# Shaping a minibinder for an ANTAR domain protein

The surface this binder covers is mostly helical, with nonpolar leucines, alanines and valines bordered by polar and charged side chains. It belongs to an ANTAR domain-containing protein from Pseudonocardiaceae.

Target sequence: MAEDRELATGLHELTALVLSTTDLAESLRHIAEITSLLVRGEPMTGVWLERRGRVTTATSSPALADLLDRGRREQGRGPATECPRRAEPCYVKDVSEELSQGPYRARMLADGVHSIYCHPLRSDGEVVGSLNLYSPVRQGFGVRERQVVRLTAAHAGVLLAAAVQAIDQAESAAQLREALACRAVIDQAIGVVVAQRGCDADTAFDLLRAASQNTNRKLVSIATAIMASASGGPPRPGRFRA

Starting binder, 70 residues: MKKNEFLKKLLKLLQEYLELVIEGASKKEKEKQLKKIEKFAKKNSKFYSESFLKNLIKAVVDASDGYPNS

Predicted structure:
């Protein structure tokens, strides 16, 4: 009753926070922080998401961030790596009994981690990351806690799918706008060079490319400088002047 | 309606469904909310593919089926 109201309120707040940001890393941090608060014992929570070969991570606390950073360089695999590969939740009920001896197990125990629960994050039916919880007690994730994590992971996956889709569309639009803007000023500069040198457009373009290479400047910068020199100001349509 | 406004409204409707599940709402109340979500998604589906919208809805429904109060 009171726990269910807290869960509903927390998921409501998570929705509001993710919808208010355009930063994927910030969204992941909200997911980690709120998940930690919604699960009994407030386990340290980490999340990672892979997008276009790039991994973004966040944690609910600096202590977990440090723990994971210390292991990233030299360590063998843990349940957070295995969970997305298997596309199923991974529960280490007792770190000391269930993990092979080695640097990962030693590091978890040294920092007081005695149980671990990892749940895949899905976007558009595909596993794109995991939600990973670290508890200071053995068997720290009972049936209810695992069900809370399952519901939270599904909700986070939906929010992240929406956020990623919006980011991808904005990036595509920005790339097209940049390409069109660069093309316009380069074409104007070609026209100026054609008029000044009495050459064809291909020759004018080769001159701009050579200047770009010789000065180690982008082609659009060369073109912009030509237009500024020729007109005494920013490029303009010259229809009435032609 | 704008694309971003459509998505935000859809996500809020899905979040309301999760609240019903968590609060132990009746099967009829949950089904009514799902029909509302599906109708809204169909009426405004020109912004996103049907498969994307179906996968969002399915993710929430599948996760909620195992929740103890559902």
């Amino acid at each position: 009753m009171a726990e269910d109201r807290e869960l509903a309120t927390g998921l409501h707040e998570l929705t509001a926070l993710v919808l208010s940001t355009t930063d994927l890393a910030e969204s992941l941090r909200h997911i980690a922080e709120i998940t930690s608060l919604l699960v009994r014992g407030e386990p340290m929570t980490g999340v990672w998401l892979e997008r276009r070969g790039r991994v973004t991570t966040a944690t609910s606390s600096p202590a977990l961030a440090d723990l994971l950073d210390r292991g990233r360089r030299e360590q063998g695999r843990g349940p957070a790596t295995e969970c997305p590969r298997r596309a199923e939740p991974c529960y280490v009920k007792d770190v000391s009994e269930e993990l092979s001896q080695g640097p990962y197990r030693a590091r978890m125990l040294a920092d007081g981690v005695h149980s671990i629960y990892c749940h895949p994050l899905r976007s558009d039916g595909e596993v794109v990351g995991s939600l990973n919880l670290y508890s200071p007690v053995r068997q720290g994730f009972g049936v209810r806690e695992r069900q809370v994590v399952r519901l939270t992971a599904a909700h986070a996956g939906v929010l992240l799918a929406a956020a990623v889709q919006a980011i991808d569309q904005a990036e595509s639009a920005a790339q097209l706008r940049e390409a069109l803007a660069c093309r316009a000023v380069i074409d104007q500069a070609i026209g100026v060079v054609v008029a000044q040198r009495g050459c064809d457009a291909d020759t004018a373009f080769d001159l701009l490319r050579a200047a770009s290479q010789n000065t180690n400047r982008k082609l659009v910068s060369i073109a912009t400088a030509i237009m500024a020199s020729a007109s005494g100001g920013p490029p303009r349509p010259g229809r009435f002047r032609a | 309606m704008k694309k971003n406004e459509f998505l935000k409204k859809l996500l809020k409707l899905l979040q309301e469904y999760l609240e019903l599940v968590i609060e132990g709402a009746s099967k009829k109340e949950k089904e009514k909310q799902l029909k509302k979500i599906e109708k809204f998604a169909k009426k405004n589906s020109k912004f996103y593919s049907e498969s994307f919208l179906k996968n969002l809805i399915k993710a929430v429904v599948d996760a909620s089926d195992g929740y103890p109060n559902s």

All structures and shifts in binding described here are computational predictions, not measurements. Each mutant is compared with the parent sequence, meaning the best design so far.

## Mutant 1

Q: Binder L11, in the first helix, rests against target V158 and L159. What does L11Q do?

A: The mutant ranks lower, and no reliable binding arrangement emerges. A polar amide is probably a poor partner for two hydrocarbon side chains. L11 stays.

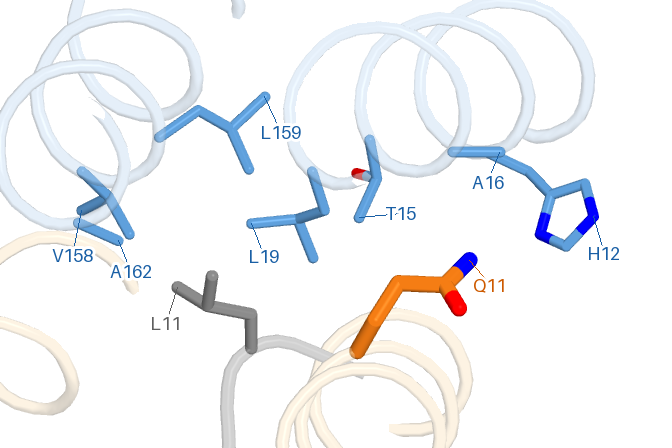
Binder L11Q near target V158 and L159, with the old side chain gray, the new one orange and target residues blue. These views use one predicted model apiece and draw its polar contacts as dashes; the discussion ignores those that don't recur across predictions.

## Mutant 2

Q: Binder S51, in the third helix, only grazes target D124. How does S51K fare?

A: It is predicted to be harmless, but brings no gain and is not kept. K51 also just brushes D124, so the opposite charges seem not to pair closely. Elsewhere, binder A63 loses its backbone hydrogen bond to target R150.

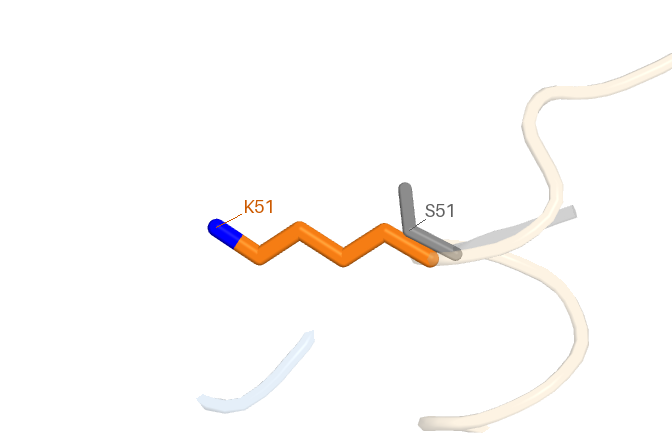
Binder S51K, with no target residue close enough to draw.

## Mutant 3

Q: Binder E19, in the first helix, lies lightly against target A8 and H12. What follows from E19W?

A: Predicted affinity is lower, and the binder's placement becomes uncertain. The large indole ring may not fit between the helices, or the acid may be missed. The change is dropped.

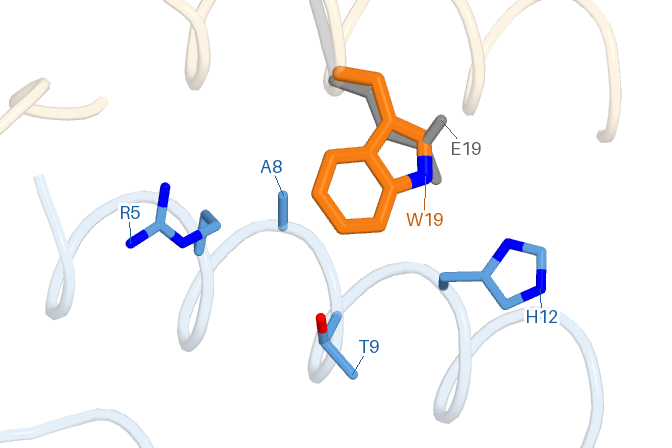
Binder E19W overlaid on the parent's pose, near target A8 and H12.

## Mutant 4

Q: Binder K8, in the first helix, skims target L19. Binder Y67, in the tail loop, hydrogen-bonds to target D4 and R144 and lies against target L7 and L151. What about K8E+Y67H?

A: The pair is predicted to be harmful and is discarded, with no dependable pose to inspect. Histidine may be too short to replace tyrosine's bonds, but the charge reversal at binder position 8 could also contribute.

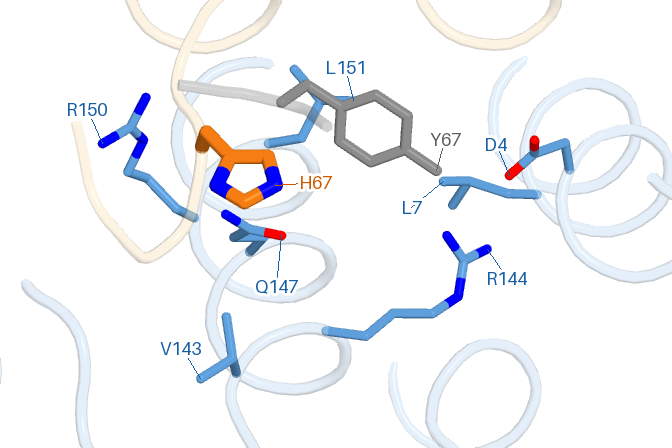
Binder Y67H overlaid on the parent's pose, near target D4, L7, R144 and L151.

## Mutant 5

Q: Binder L7, in the first helix, contacts target A162. Binder A63, in the third, meets target L151 and hydrogen-bonds through its backbone to target R150. How does L7W+A63I compare?

A: It ranks below the parent sequence, which stands. The complex cannot be placed with confidence. Both changes add bulk where the partners already touch, so either could cause crowding.

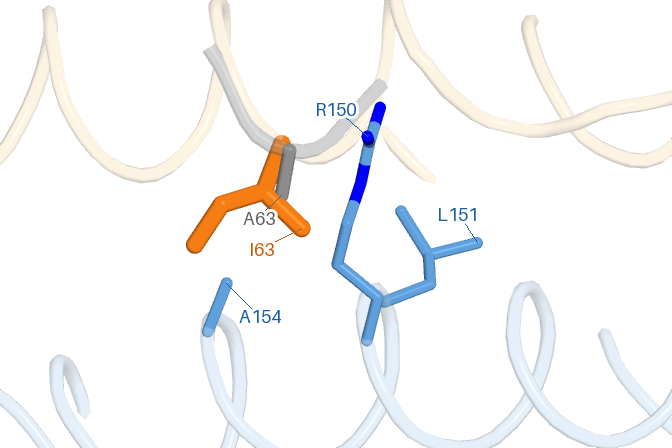
Binder A63I overlaid on the parent's pose, near target R150, L151 and A154.

## Mutant 6

Q: At the end of the third helix, binder D65 grazes target R150, and the backbone of binder G66 hydrogen-bonds to target Q147. What is the effect of D65E+G66K?

A: Predicted affinity is lower, so neither change is kept. No trustworthy pose appears. Glycine may allow a helix-ending turn that lysine disfavors, though the two changes are not tested separately.

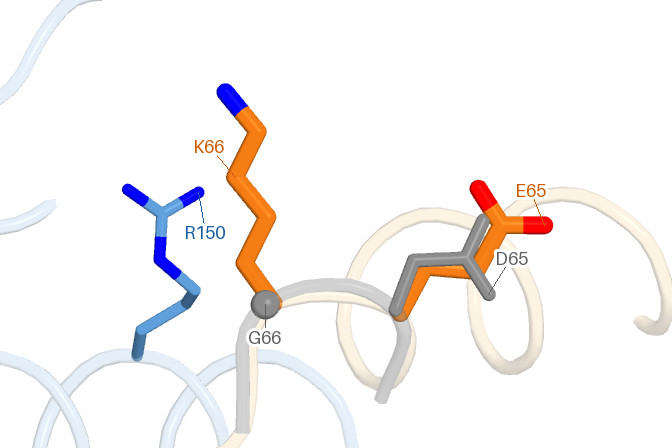
Binder D65E+G66K, with target R150.

## Mutant 7

Q: Binder Q15, in the first helix, hydrogen-bonds to target H12 and lies against both H12 and H155. What happens with Q15N?

A: This mutant ranks higher and becomes the parent sequence. N15 keeps the H12 bond, adds one to the backbone of target A8, and sits against both residues.

The binder shifts. Its K3 gains a hydrogen bond to target Q165, its L11 reaches target T15, and its L7 trades target A162 for target L19. Binder L18 leaves target H155, and binder I22 leaves target L7. The shorter amide plausibly lets the helix settle into a better seat.

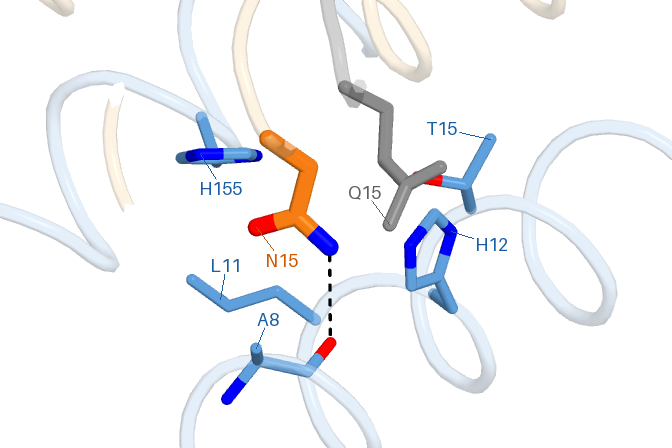
Binder Q15N near target A8, H12 and H155.

## Mutant 8

Q: Binder V60, in the third helix, sits on target A154. What does V60I bring?

A: The change is predicted to be helpful and is carried forward. I60 touches target H155 as well as A154, so its extra carbon probably fills spare room. This apparently outweighs the loss of binder N15's contacts with target H12 and binder L7's with target L19.

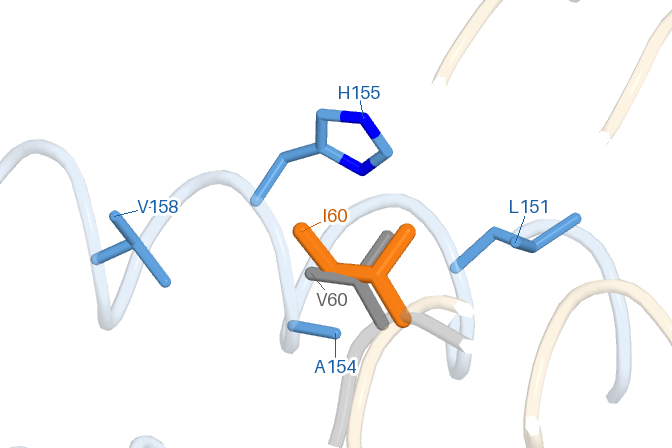
Binder V60I near target A154 and H155.

## Mutant 9

Q: Binder L11 now nestles against target T15, V158 and L159. How does L11Q behave in this setting?

A: Predicted affinity is far lower, and again no convincing pose is found. Glutamine likely gives up water here without enough compensating bonds, while leucine's nonpolar contacts are lost. The parent sequence keeps L11.

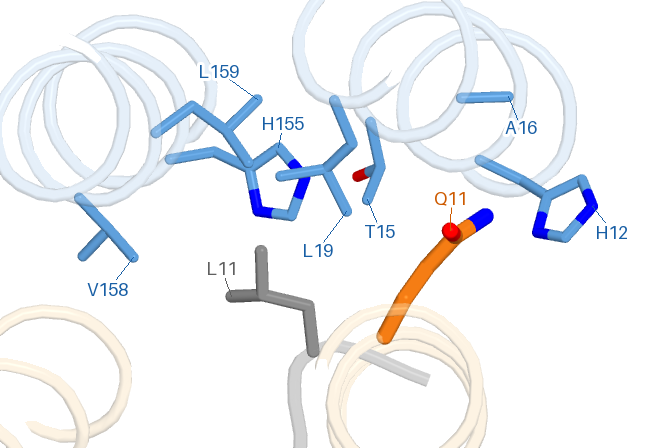
Binder L11Q near target T15, V158 and L159.

## Mutant 10

Q: In the third helix, binder D62 brushes target R150. Binder A63 now rests on target R150 and L151, with a backbone hydrogen bond to Q147. Where does D62L+A63P rank?

A: It ranks lower and is set aside. The binder docks differently, with L62 against target L7, A8 and L151, and P63 against target Q147. Proline may distort the helix, or the new leucine may draw the binder toward another nonpolar patch.

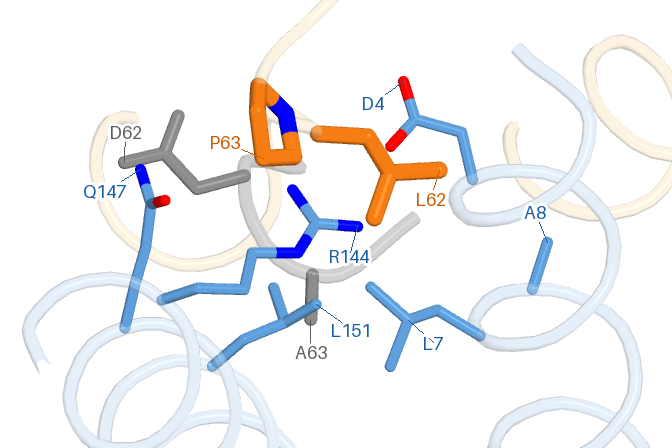
Binder D62L+A63P, with the old binder overlaid on the new pose, near target L7, A8, Q147 and L151.

## Mutant 11

Q: Binder Y67 hydrogen-bonds to target D4 and R144, and its side chain lies against both and against target L7. What is predicted for Y67G?

A: The change is predicted to be very harmful, and Y67 stays. The model finds no secure placement. Glycine removes both ring and hydroxyl and loosens the loop, which suggests that tyrosine anchors this end of the binder.

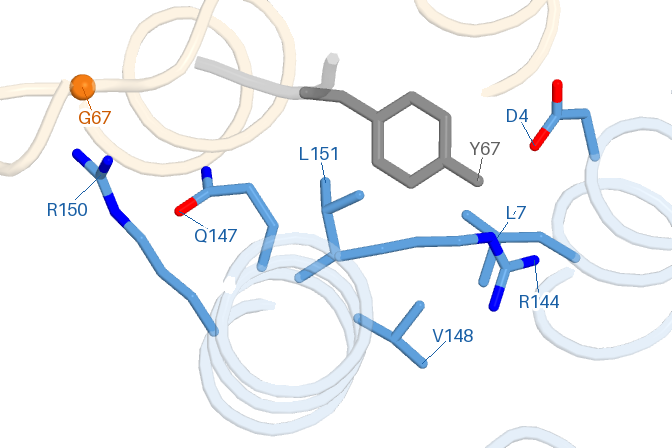
Binder Y67G overlaid on the parent's pose, near target D4, L7 and R144.

## Mutant 12

Q: Binder L11 contacts target T15, V158 and L159, while the terminal binder S70 skims target M1 and D4. What does L11N+S70Q do?

A: It ranks far lower and is not adopted. N11 hydrogen-bonds to target T15 and H155 but leaves V158 and L159, and Q70 has no lasting contact. Binder L7 regains target L19, while binder K3 loses its bond to target Q165. Given the L11Q results, position 11 is the likelier cause: new hydrogen bonds seem not to repay lost nonpolar contact.

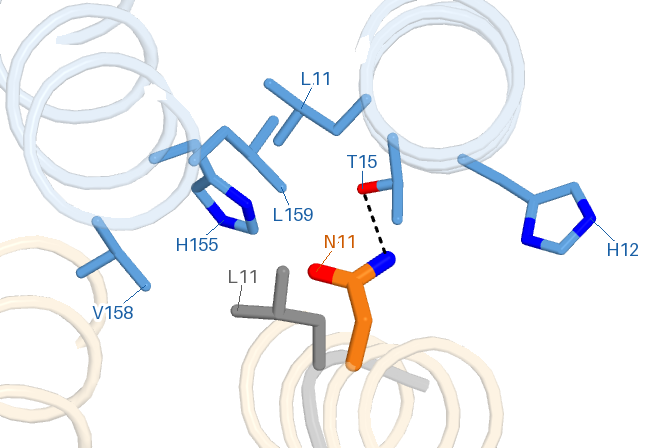
Binder L11N near target T15, H155, V158 and L159.

## Mutant 13

Q: Binder E19 now rests on target A8, and binder G66 only grazes target Q147. How does E19V+G66I turn out?

A: Predicted affinity is lower, leaving the parent sequence in place. V19 scarcely reaches target A8, I66 leans on target R150, and binder Y67 loses its hold on target R144. Isoleucine may displace the tail loop, although the change at position 19 could share the blame.

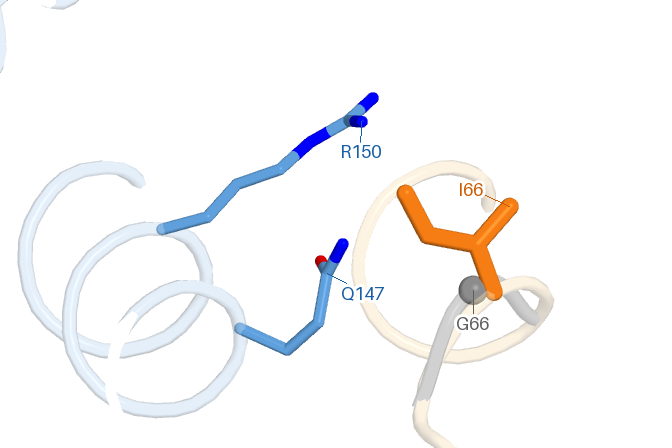
Binder G66I near target Q147 and R150.

## Mutant 14

Q: Binder N15 hydrogen-bonds to the backbone of target A8. What comes of N15S?

A: The change is predicted to be harmful, so N15 remains. S15 merely brushes target H12 and T15, and the binder slides. Starting contacts return, including binder L18 with target H155, while binder K3 loses target Q165 and binder L11 loses target T15. Serine seems too short for the backbone bond and glutamine too long, with asparagine fitting between them.

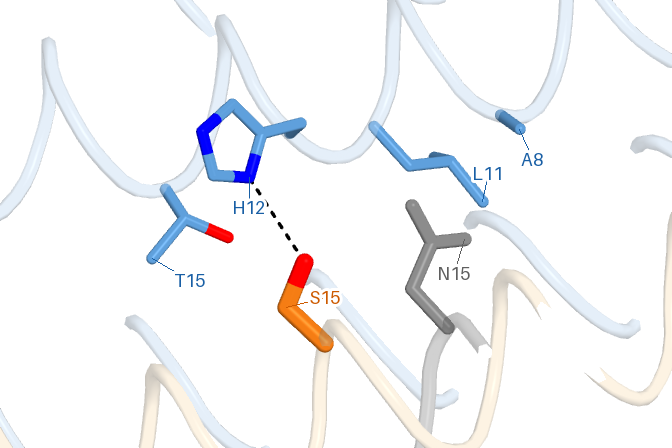
Binder N15S near target A8, H12 and T15.

## Mutant 15

Q: Binder N4, in the first helix, skims target L19, and binder L56, in the third, presses on target V158. What is the result of N4E+L56A?

A: This mutant ranks far higher, and both changes enter the parent sequence. E4 still only skims target L19, A56 keeps contact with target V158, and binder Y48 regains target Q165. Alanine may let the helix sit closer, but this pair alone cannot show which change matters.

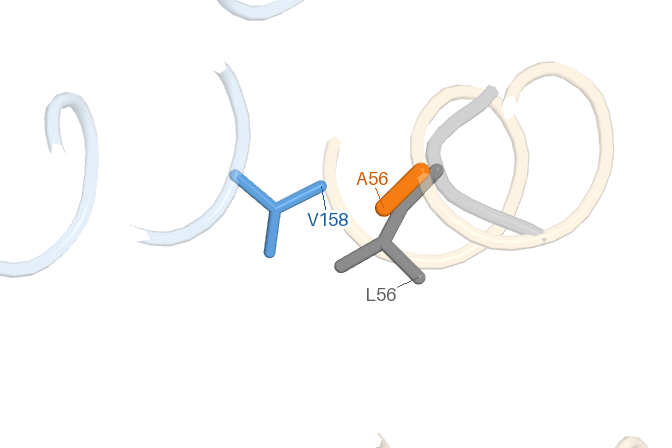
Binder L56A beside target V158.

## Mutant 16

Q: Binder S51 still lies at the fringe of target D124. What does S51K do in the new parent sequence?

A: Predicted affinity is essentially unchanged, and S51 stays. Lysine again makes only glancing contact with D124, suggesting that this position contributes little.

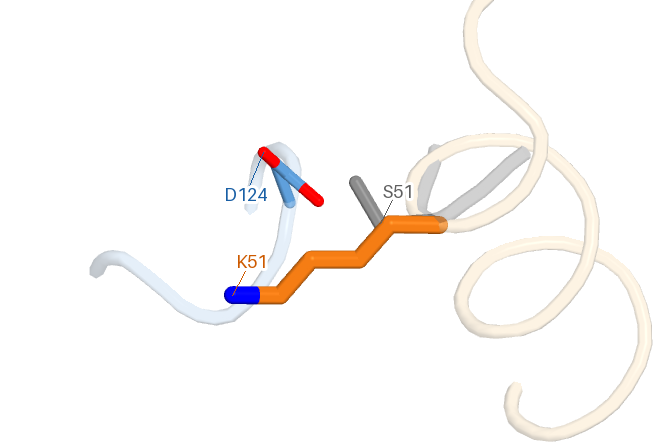
Binder S51K near target D124.

## Mutant 17

Q: Binder E4 makes slight contact with target L19. What happens when E4N restores the original residue?

A: The mutant ranks about level with the parent sequence, which keeps E4. N4 hydrogen-bonds to the backbone of target L19 without evident benefit. Since undoing N4E makes little difference, the large gain in mutant 15 is best credited to L56A.

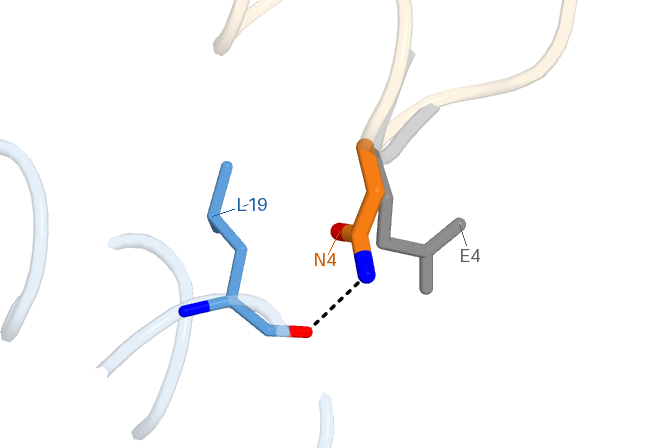
Binder E4N near target L19.

## What this target wants from a binder

The best design carries N4E+Q15N+L56A+V60I. It ranks far higher than the start and has a confidently predicted interface.

Final binder sequence: MKKEEFLKKLLKLLNEYLELVIEGASKKEKEKQLKKIEKFAKKNSKFYSESFLKNAIKAIVDASDGYPNS

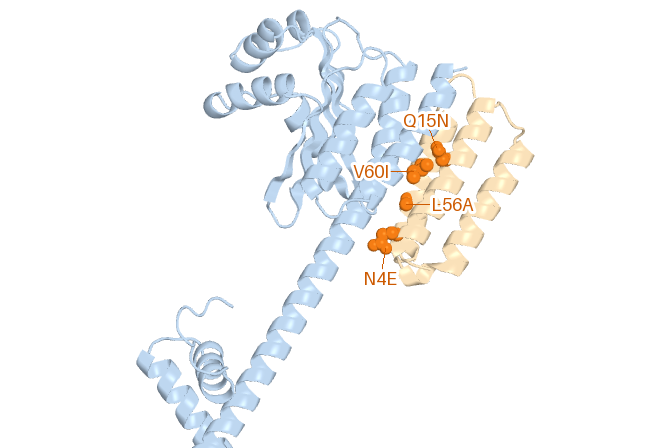
The final complex, with the target pale blue, the binder pale orange and side chains that differ from the start as orange spheres.

The predictions favor a nonpolar center with carefully sized side chains. On the binder, that means leucine at 11 near target T15 and L159, a small alanine at 56 against target V158, and isoleucine at 60 over target A154 and H155.

They also favor polar groups with the right reach: asparagine at binder position 15 for the backbone of target A8, and tyrosine at 67 for target D4 and R144. Binder K3 and N55 add hydrogen bonds, and L18 and F52 add nonpolar contact, though none is tested by mutation. Binder positions 4 and 51 tolerate the swaps tried.

The predictions argue against polar amides at binder position 11, serine at 15, tryptophan at 19 and removing the side chain at 67. Replacing binder A63 or G66 also looks risky, although that evidence comes only from paired changes.